# Interface mutations in a minibinder against a WSC domain-containing protein

The target is a WSC domain-containing protein from the fungal order Tremellales, possibly represented here by a single domain.

Target sequence: MKASTLFVAAISAVGMVSASPVAENESTHQLEARETRSSQGWYSYGCYMDCYNGMNRFLPHVAYWNNPANDPDTCIAACQDAGYTYAGLQWGVQCFCGNSLNGSPPTASTDCFERCTGSADHAGAHCGGACRNNIWSAFEKPGH

The starting binder has 64 residues and meets the target with two helices.

Starting sequence: QNKKMDEFIEKLSEKMKEILKEMYEIFQKIVKSKLSNEKKMQILNKMELMFYFIQKILRKLKKQ

Predicted structure:
Amino acid sequence: MKASTLFVAAISAVGMVSASPVAENESTHQLEARETRSSQGWYSYGCYMDCYNGMNRFLPHVAYWNNPANDPDTCIAACQDAGYTYAGLQWGVQCFCGNSLNGSPPTASTDCFERCTGSADHAGAHCGGACRNNIWSAFEKPGH
Amino acid sequence: QNKKMDEFIEKLSEKMKEILKEMYEIFQKIVKSKLSNEKKMQILNKMELMFYFIQKILRKLKKQ
């Protein structure tokens, strides 16, 4: 029943706290930084559109179509190792890479509720959705 | 009258869930196939777009 795993409604994670040991109250700031940065120091850009015309993807390099260990750090590592500066997590299991957004427009975060298949507790990071990338980049998003 | 419409929508939603399940199974077979990477890109991109639209329709049906 491999296909039904993706059809099960992704219940949003109730806890956002990492399993990392937290010894003190000052660790709250460290947890917030982890939410916005990957272990490689990449920045979360949020939810973006894909499947532009059914033939092309905005992040054109396919790192993998299906990785059961998919999560932001795993996808970012694959893209970084291949020499790219943008990574897109899609449909729970997919990872795409690129060197710019290529005009991909942002979209509602509710479009990117698919859980990452590499999340052990289902409370893990989001991995986009069908035709939706959770994008990360080595560069901080412009326009603060 | 509203009960009959609700029962129809529920049955339709169940059928659409089965279609999505079958589409994902076909998707995985294509991923594992001997097709060229170029052919895989062409087919899988279109299948994912179709899956996305069906999923949107299903979500609207569930909201009543």
């Amino acid at each position: 029943m491999k296909a039904s795993t993706l059809f099960v409604a992704a219940i949003s994670a109730v806890g956002m706290v990492s399993a990392s040991p937290v010894a003190e109250n000052e660790s709250t700031h460290q947890l917030e930084a982890r939410e916005t940065r990957s272990s490689q120091g990449w920045y979360s850009y949020g939810c973006y559109m894909d499947c532009y015309n059914g033939m092309n993807r905005f992040l054109p390099h396919v790192a993998y179509w299906n990785n059961p260990a998919n999560d932001p750090d795993t996808c970012i590592a694959a893209c970084q190792d291949a020499g790219y500066t943008y990574a897109g997590l899609q449909w729970g299991v997919q990872c795409f890479c690129g060197n710019s957004l290529n005009g991909s427009p942002p979209t509602a975060s509710t479009d990117c509720f698919e859980r990452c298949t590499g999340s052990a507790d289902h409370a893990g990071a989001h991995c986009g959705g069908a035709c939706r990338n959770n994008i990360w980049s080595a560069f901080e998003k412009p326009g603060h | 009258q509203n009960k009959k419409m609700d029962e129809f929508i529920e049955k339709l939603s169940e059928k659409m869930k089965e279609i999505l399940k079958e589409m994902y199974e076909i998707f995985q077979k294509i991923v594992k196939s001997k097709l060229s990477n170029e052919k895989k890109m062409q087919i899988l991109n279109k299948m994912e777009l179709m899956f996305y639209f069906i999923q949107k329709i299903l979500r609207k049906l569930k909201k009543q």

The site consists largely of loops, which carry target Arg57, Trp65 and Trp91, with Gln94 and Arg132 on strands. All structures and outcomes described here are model predictions rather than experimental findings. Each design mutates the parent sequence, meaning the best binder so far, and replaces it only by improving on it.

## Design 1: glutamine in place of Glu48

Introduced into the parent sequence, this mutation impairs predicted binding. Glu48, on the binder's second helix, forms a salt bridge with target Arg57 and hydrogen bonds with target Gln94 and the Cys131 backbone. Glutamine has a similar shape but no charge, which may explain why no reliable pose emerges.

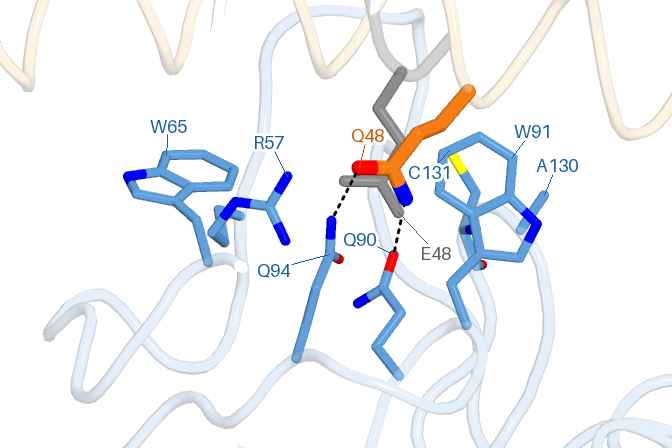
Glutamine (orange) in place of Glu48 (gray), with target residues including Arg57 and Gln94 in blue. Dashes in these pictures mark polar contacts in a single prediction; the description keeps to bonds found in a majority of the models.

## Design 2: methionine, lysine, glutamine and histidine in place of Leu20, Tyr24, Glu48 and Phe51

These mutations appear to lower predicted affinity. In the parent sequence, Leu20 touches target Phe7, while Tyr24 and Phe51 meet target Trp91. The variant cannot be placed confidently; losing the charge at 48 could suffice to explain this.

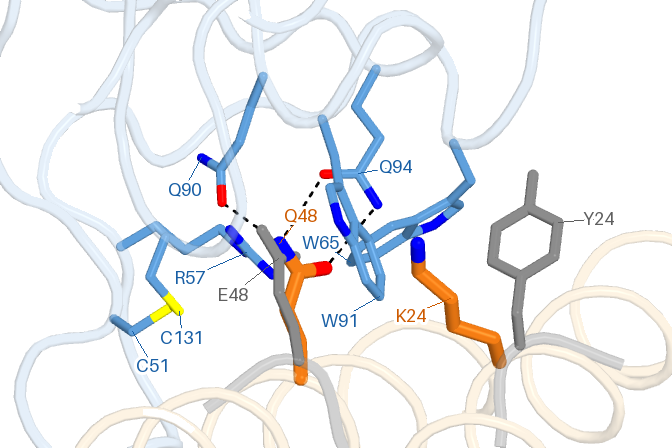
Glutamine and lysine in place of Glu48 and Tyr24, with target Arg57 and Trp91.

## Design 3: arginine, phenylalanine, methionine and lysine in place of Lys21, Leu44, Phe51 and Tyr52

The result is much poorer predicted binding. The binder gives up two aromatic rings, Phe51 against target Trp91 and Tyr52 against target Ala130, Cys131 and Arg132. No dependable pose remains, and no single mutation can be blamed.

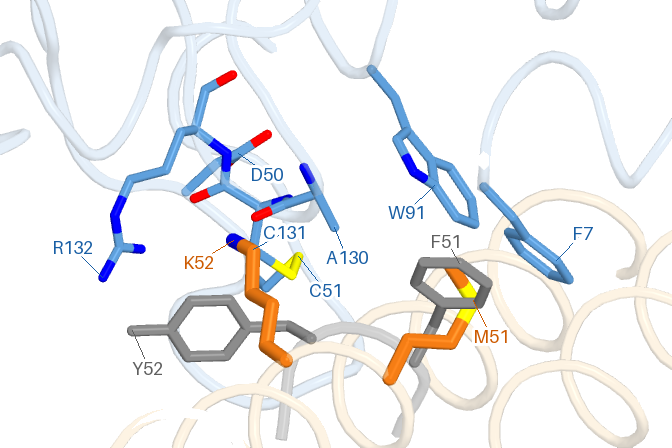
Lysine and methionine in place of Tyr52 and Phe51, overlaid on the earlier pose with target Trp91 and Arg132.

## Design 4: leucine in place of Met47

Predicted binding is stronger, and leucine is carried forward. Neither side chain at this second-helix position touches the target consistently. Elsewhere, binder Phe27 gains contact with target Val93, and binder Gln28 loses its hydrogen bond to target Asn66, so the benefit may be indirect.

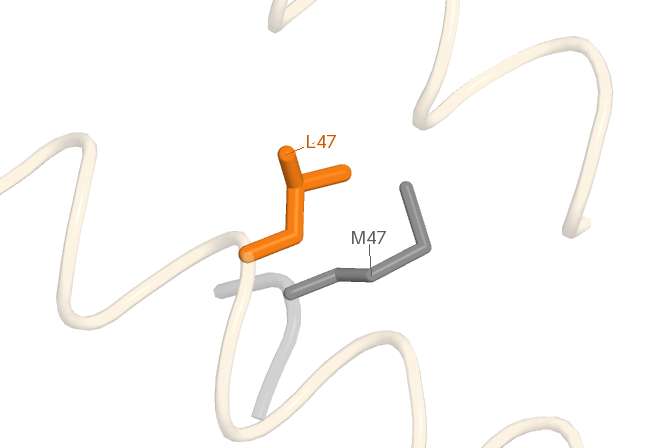
Leucine in place of Met47, with no target residue close enough to show.

## Design 5: glutamate in place of Met41

In the new parent sequence, this mutation severely impairs modelled binding. Methionine lies against target Arg57, Val62 and Trp65, whereas glutamate keeps only Trp65. It probably sacrifices nonpolar packing without finding a partner for its charge in this pose.

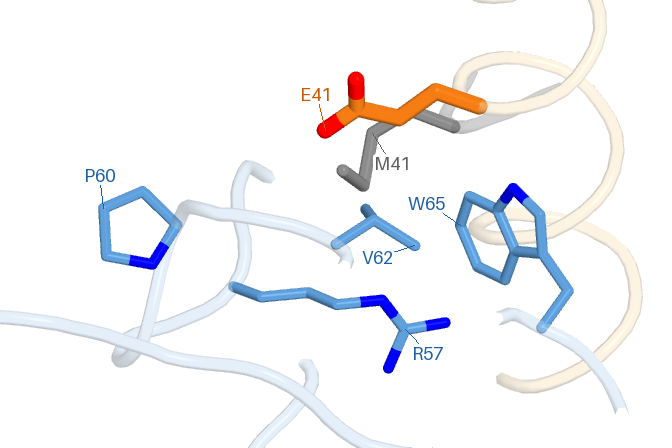
Glutamate in place of Met41, with target Arg57, Val62 and Trp65.

## Design 6: phenylalanine in place of Leu44, histidine in place of Phe51 and Gln55

Computed affinity appears higher, and all three mutations are retained. Phe44 keeps the contact with target Trp65, and His51 those with target Trp91 and Ala130. His55 reaches target Phe113, whereas glutamine only grazed Ala130. Added ring packing may help, although the contributions are not separated.

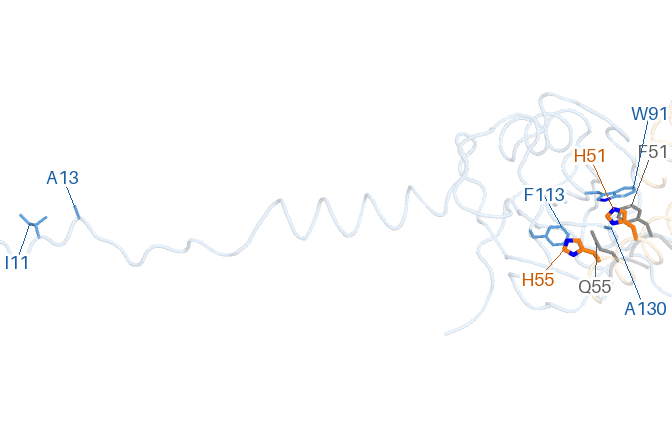
Histidines in place of Phe51 and Gln55, with target Trp91 and Phe113.

## Design 7: methionine, tyrosine and aspartate in place of Phe27, Phe44 and Glu48

Overall, predicted binding is far poorer, with no trustworthy pose. The shorter aspartate may miss glutamate's polar partners, but packing against target Trp91 and Val93 by binder Phe27, and against target Trp65 by binder Phe44, may also suffer.

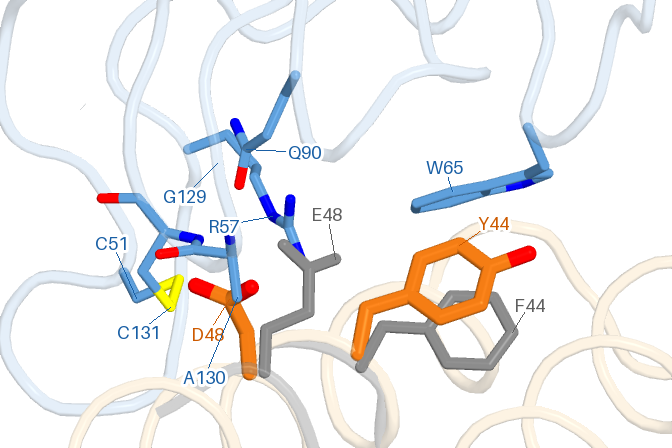
Aspartate and tyrosine in place of Glu48 and Phe44, overlaid on the earlier pose with target Arg57 and Trp65.

## Design 8: lysine, glutamate, glutamine and lysine in place of Tyr24, Met41, Glu48 and Arg59

Predicted binding is about the same, so the parent sequence stands. Gln48 loses the salt bridge but hydrogen-bonds to target Gln90 and Gln94. Glu41 loses contact with target Arg57, and position 59 stays peripheral. Lys24 still lies against target Trp91 and adds a salt bridge to target Glu114, perhaps offsetting the losses.

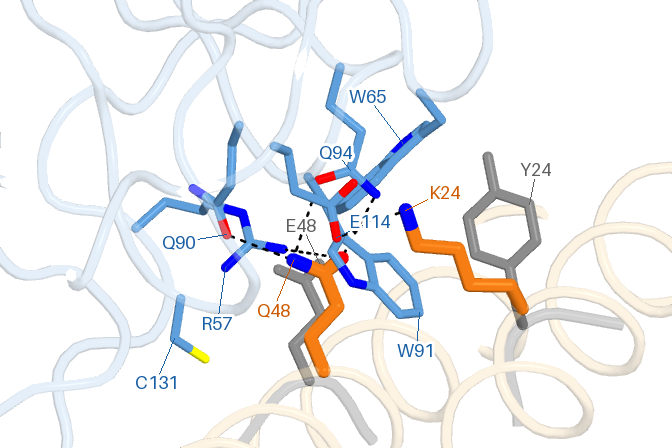
Glutamine and lysine in place of Glu48 and Tyr24, with target Gln94, Trp91 and Glu114.

## Design 9: aspartate, arginine, arginine and tyrosine in place of Asn37, Lys46, Glu48 and His55

Together these mutations greatly impair predicted binding and leave the pose uncertain. Arg48 would put a positive charge beside target Arg57, making repulsion plausible. The binder also loses Asn37, which hydrogen-bonded to target Trp65.

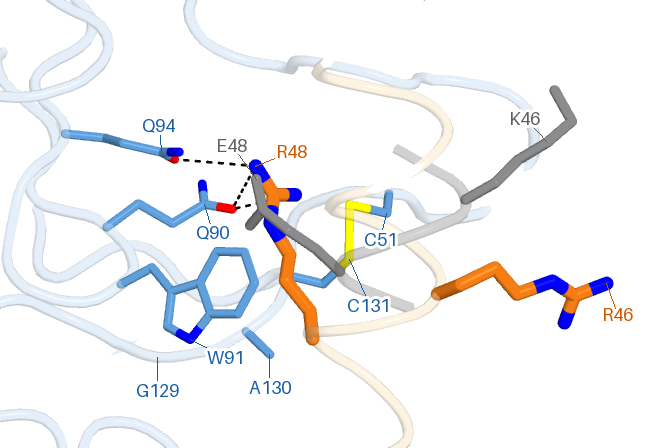
Arginines in place of Glu48 and Lys46, with target Trp91, Gln94 and Cys131.

## Design 10: phenylalanine in place of Tyr24

This mutation seems to leave predicted affinity about where it was, and is not kept. The ring still meets target Trp91 and adds target Val93 as the pose shifts, suggesting that the hydroxyl contributes little.

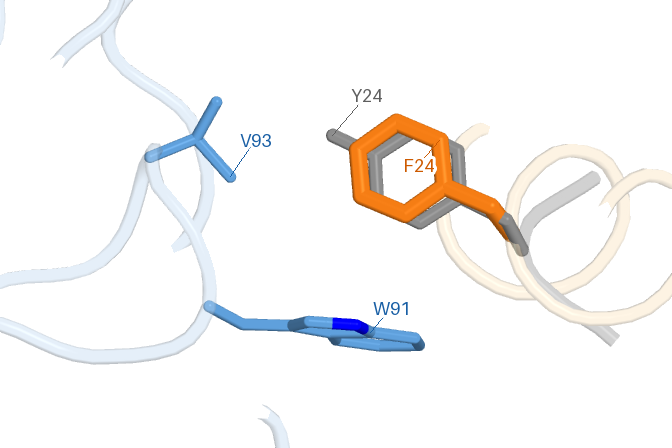
Phenylalanine in place of Tyr24, with target Trp91 and Val93.

## Design 11: glutamine, lysine, valine and glutamate in place of Leu20, Tyr24, Asn45 and His55

The net result is improved predicted binding, giving a new parent sequence. Asn45 hydrogen-bonded to target Arg57 and the Gly54 and Met55 backbone; valine instead nestles against these residues and target Cys51. Lys24 again pairs with target Glu114. Either change could supply the gain, while Gln20 and Glu55 make no lasting contact.

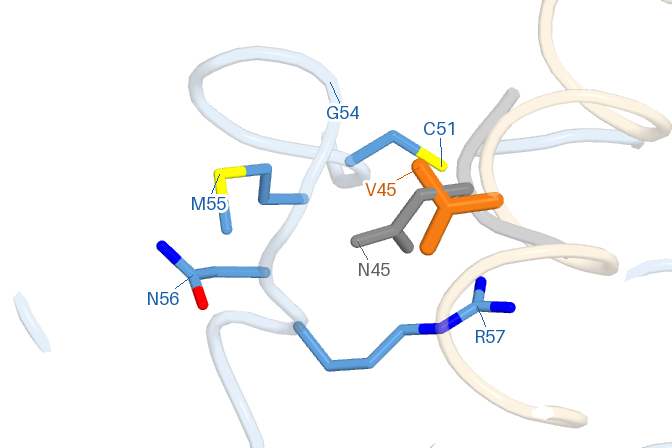
Valine in place of Asn45, with target Cys51, Gly54, Met55 and Arg57.

## Design 12: tyrosine, glutamine and valine in place of Val45, Glu48 and Leu49

Binding is predicted to be much weaker, and no convincing pose is found. Tyrosine may crowd the loop that Val45 fitted, while the binder also loses its charge at 48 and shortens a side chain that reached target Cys51, Gly54 and Cys131.

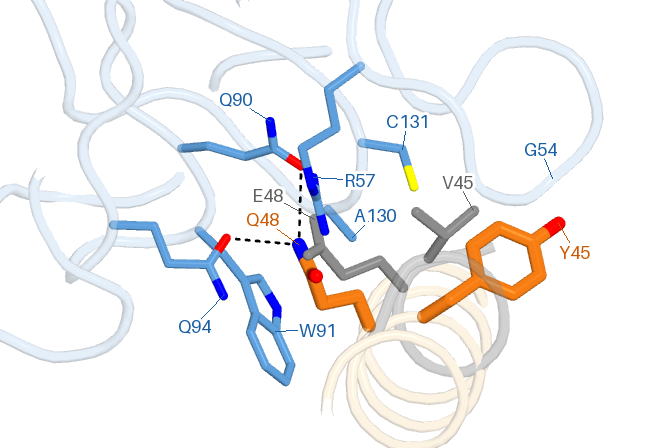
Glutamine and tyrosine in place of Glu48 and Val45, with target Gly54 and Arg57.

## Design 13: aspartate in place of Val31

Placed in the parent sequence, aspartate sharply impairs computed binding. Valine, on the first helix, touches target Trp65 and Asn66; aspartate retains only Trp65, and binder Phe27 loses target Val93 and Gln94. A carboxylate lacking a polar partner is probably costly here.

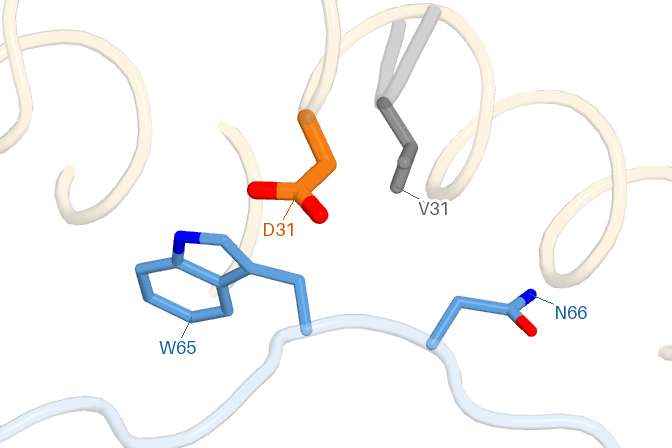
Aspartate in place of Val31, with target Trp65 and Asn66.

## Design 14: tyrosine, threonine, valine and asparagine in place of Phe27, Glu48, His51 and Lys56

Modelled affinity appears far lower. The mutations remove the binder charges that paired with target Arg57 and Asp111, and alter both the Phe27 and His51 rings that met target Trp91. Without a reliable pose, the cause remains unresolved.

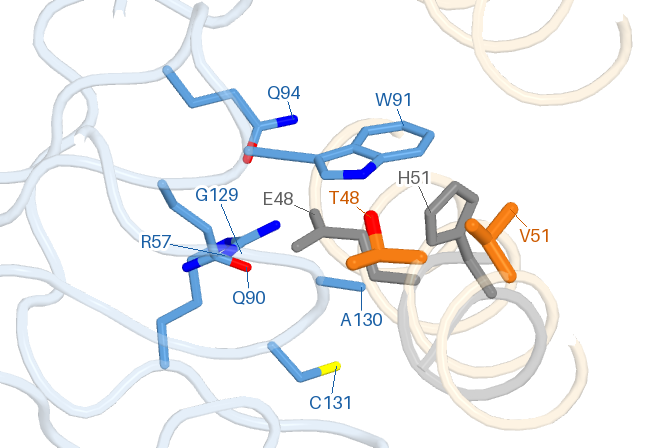
Threonine and valine in place of Glu48 and His51, with target Arg57 and Trp91.

## Design 15: methionine, leucine, asparagine and lysine in place of Lys15, Met41, Val45 and Arg59

The outcome is much poorer predicted binding, with no settled pose. Binder Met41 and Val45 both touched target Arg57, binder Arg59 paired with target Asp111, and Lys15 had no regular partner. These contacts do not readily explain so large a loss, since earlier parent sequences accommodated Asn45.

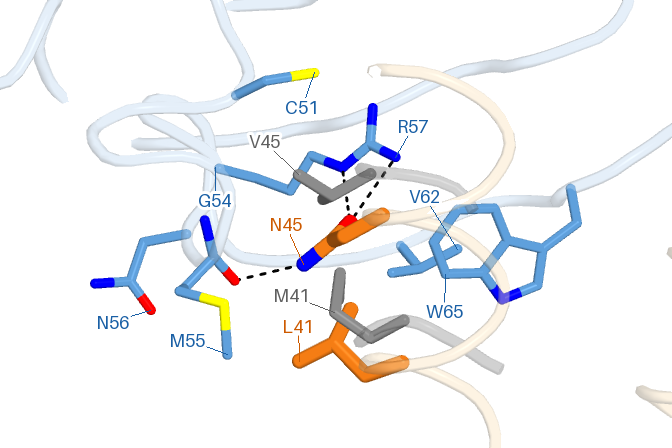
Asparagine and leucine in place of Val45 and Met41, with target Met55, Arg57 and Trp65.

## Design 16: methionine, aspartate, glutamate and histidine in place of Gln20, Val31, Met41 and Glu55

Predicted binding is stronger, and all four mutations are kept. Where valine and methionine offered only packing, Asp31 now hydrogen-bonds to target Asn66, and Glu41 forms a salt bridge with target Arg57 and a hydrogen bond with target Trp65. His55 regains target Phe113, while Met20 makes no stable contact. Asp31 and Glu41 were each harmful alone in earlier parent sequences, so their value seems to depend on a context that supplies polar partners.

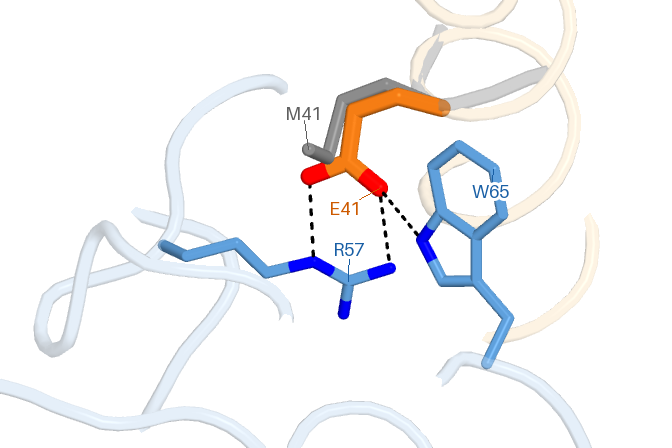
Glutamate in place of Met41, with target Arg57 and Trp65 and the old binder overlaid on the new pose.

## What the target wants from a binder

Design 16 is the best overall and is predicted to bind far better than the starting binder.

Final sequence: QNKKMDEFIEKLSEKMKEIMKEMKEIFQKIDKSKLSNEKKEQIFVKLELMHYFIHKILRKLKKQ

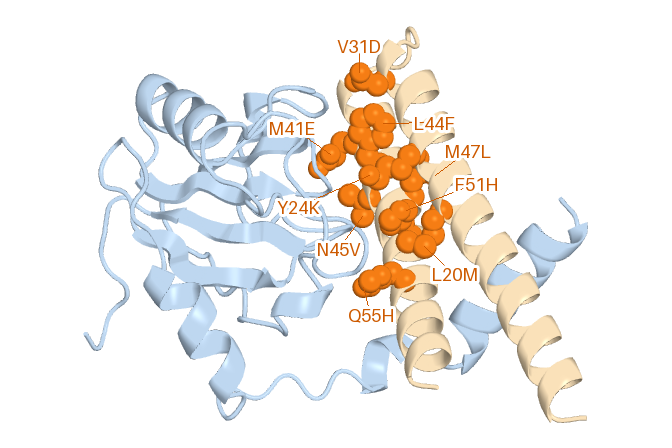
The final complex, with the target pale blue, the binder pale orange and side chains that differ from the start as orange spheres.

The predictions favor glutamate at binder position 48, engaging target Arg57, Gln94 and the Cys131 backbone. Around it they favor rings: binder Phe27 and His51 against target Trp91, Phe44 against target Trp65, Tyr52 against target Arg132, and His55 against target Phe113, though this last contact is dispensable. Aliphatic Val45 and Leu49 suit the surface around target Cys51, and binder Leu47 appears to help indirectly. Binder Lys24 and Lys56 complement target Glu114 and Asp111.

The predictions disfavor replacing Glu48, which is tolerated only once, as glutamine among other mutations. They also disfavor unpartnered acids at binder positions 31 and 41, although the best design carries both, with Asp31 reaching target Asn66 and Glu41 reaching target Arg57.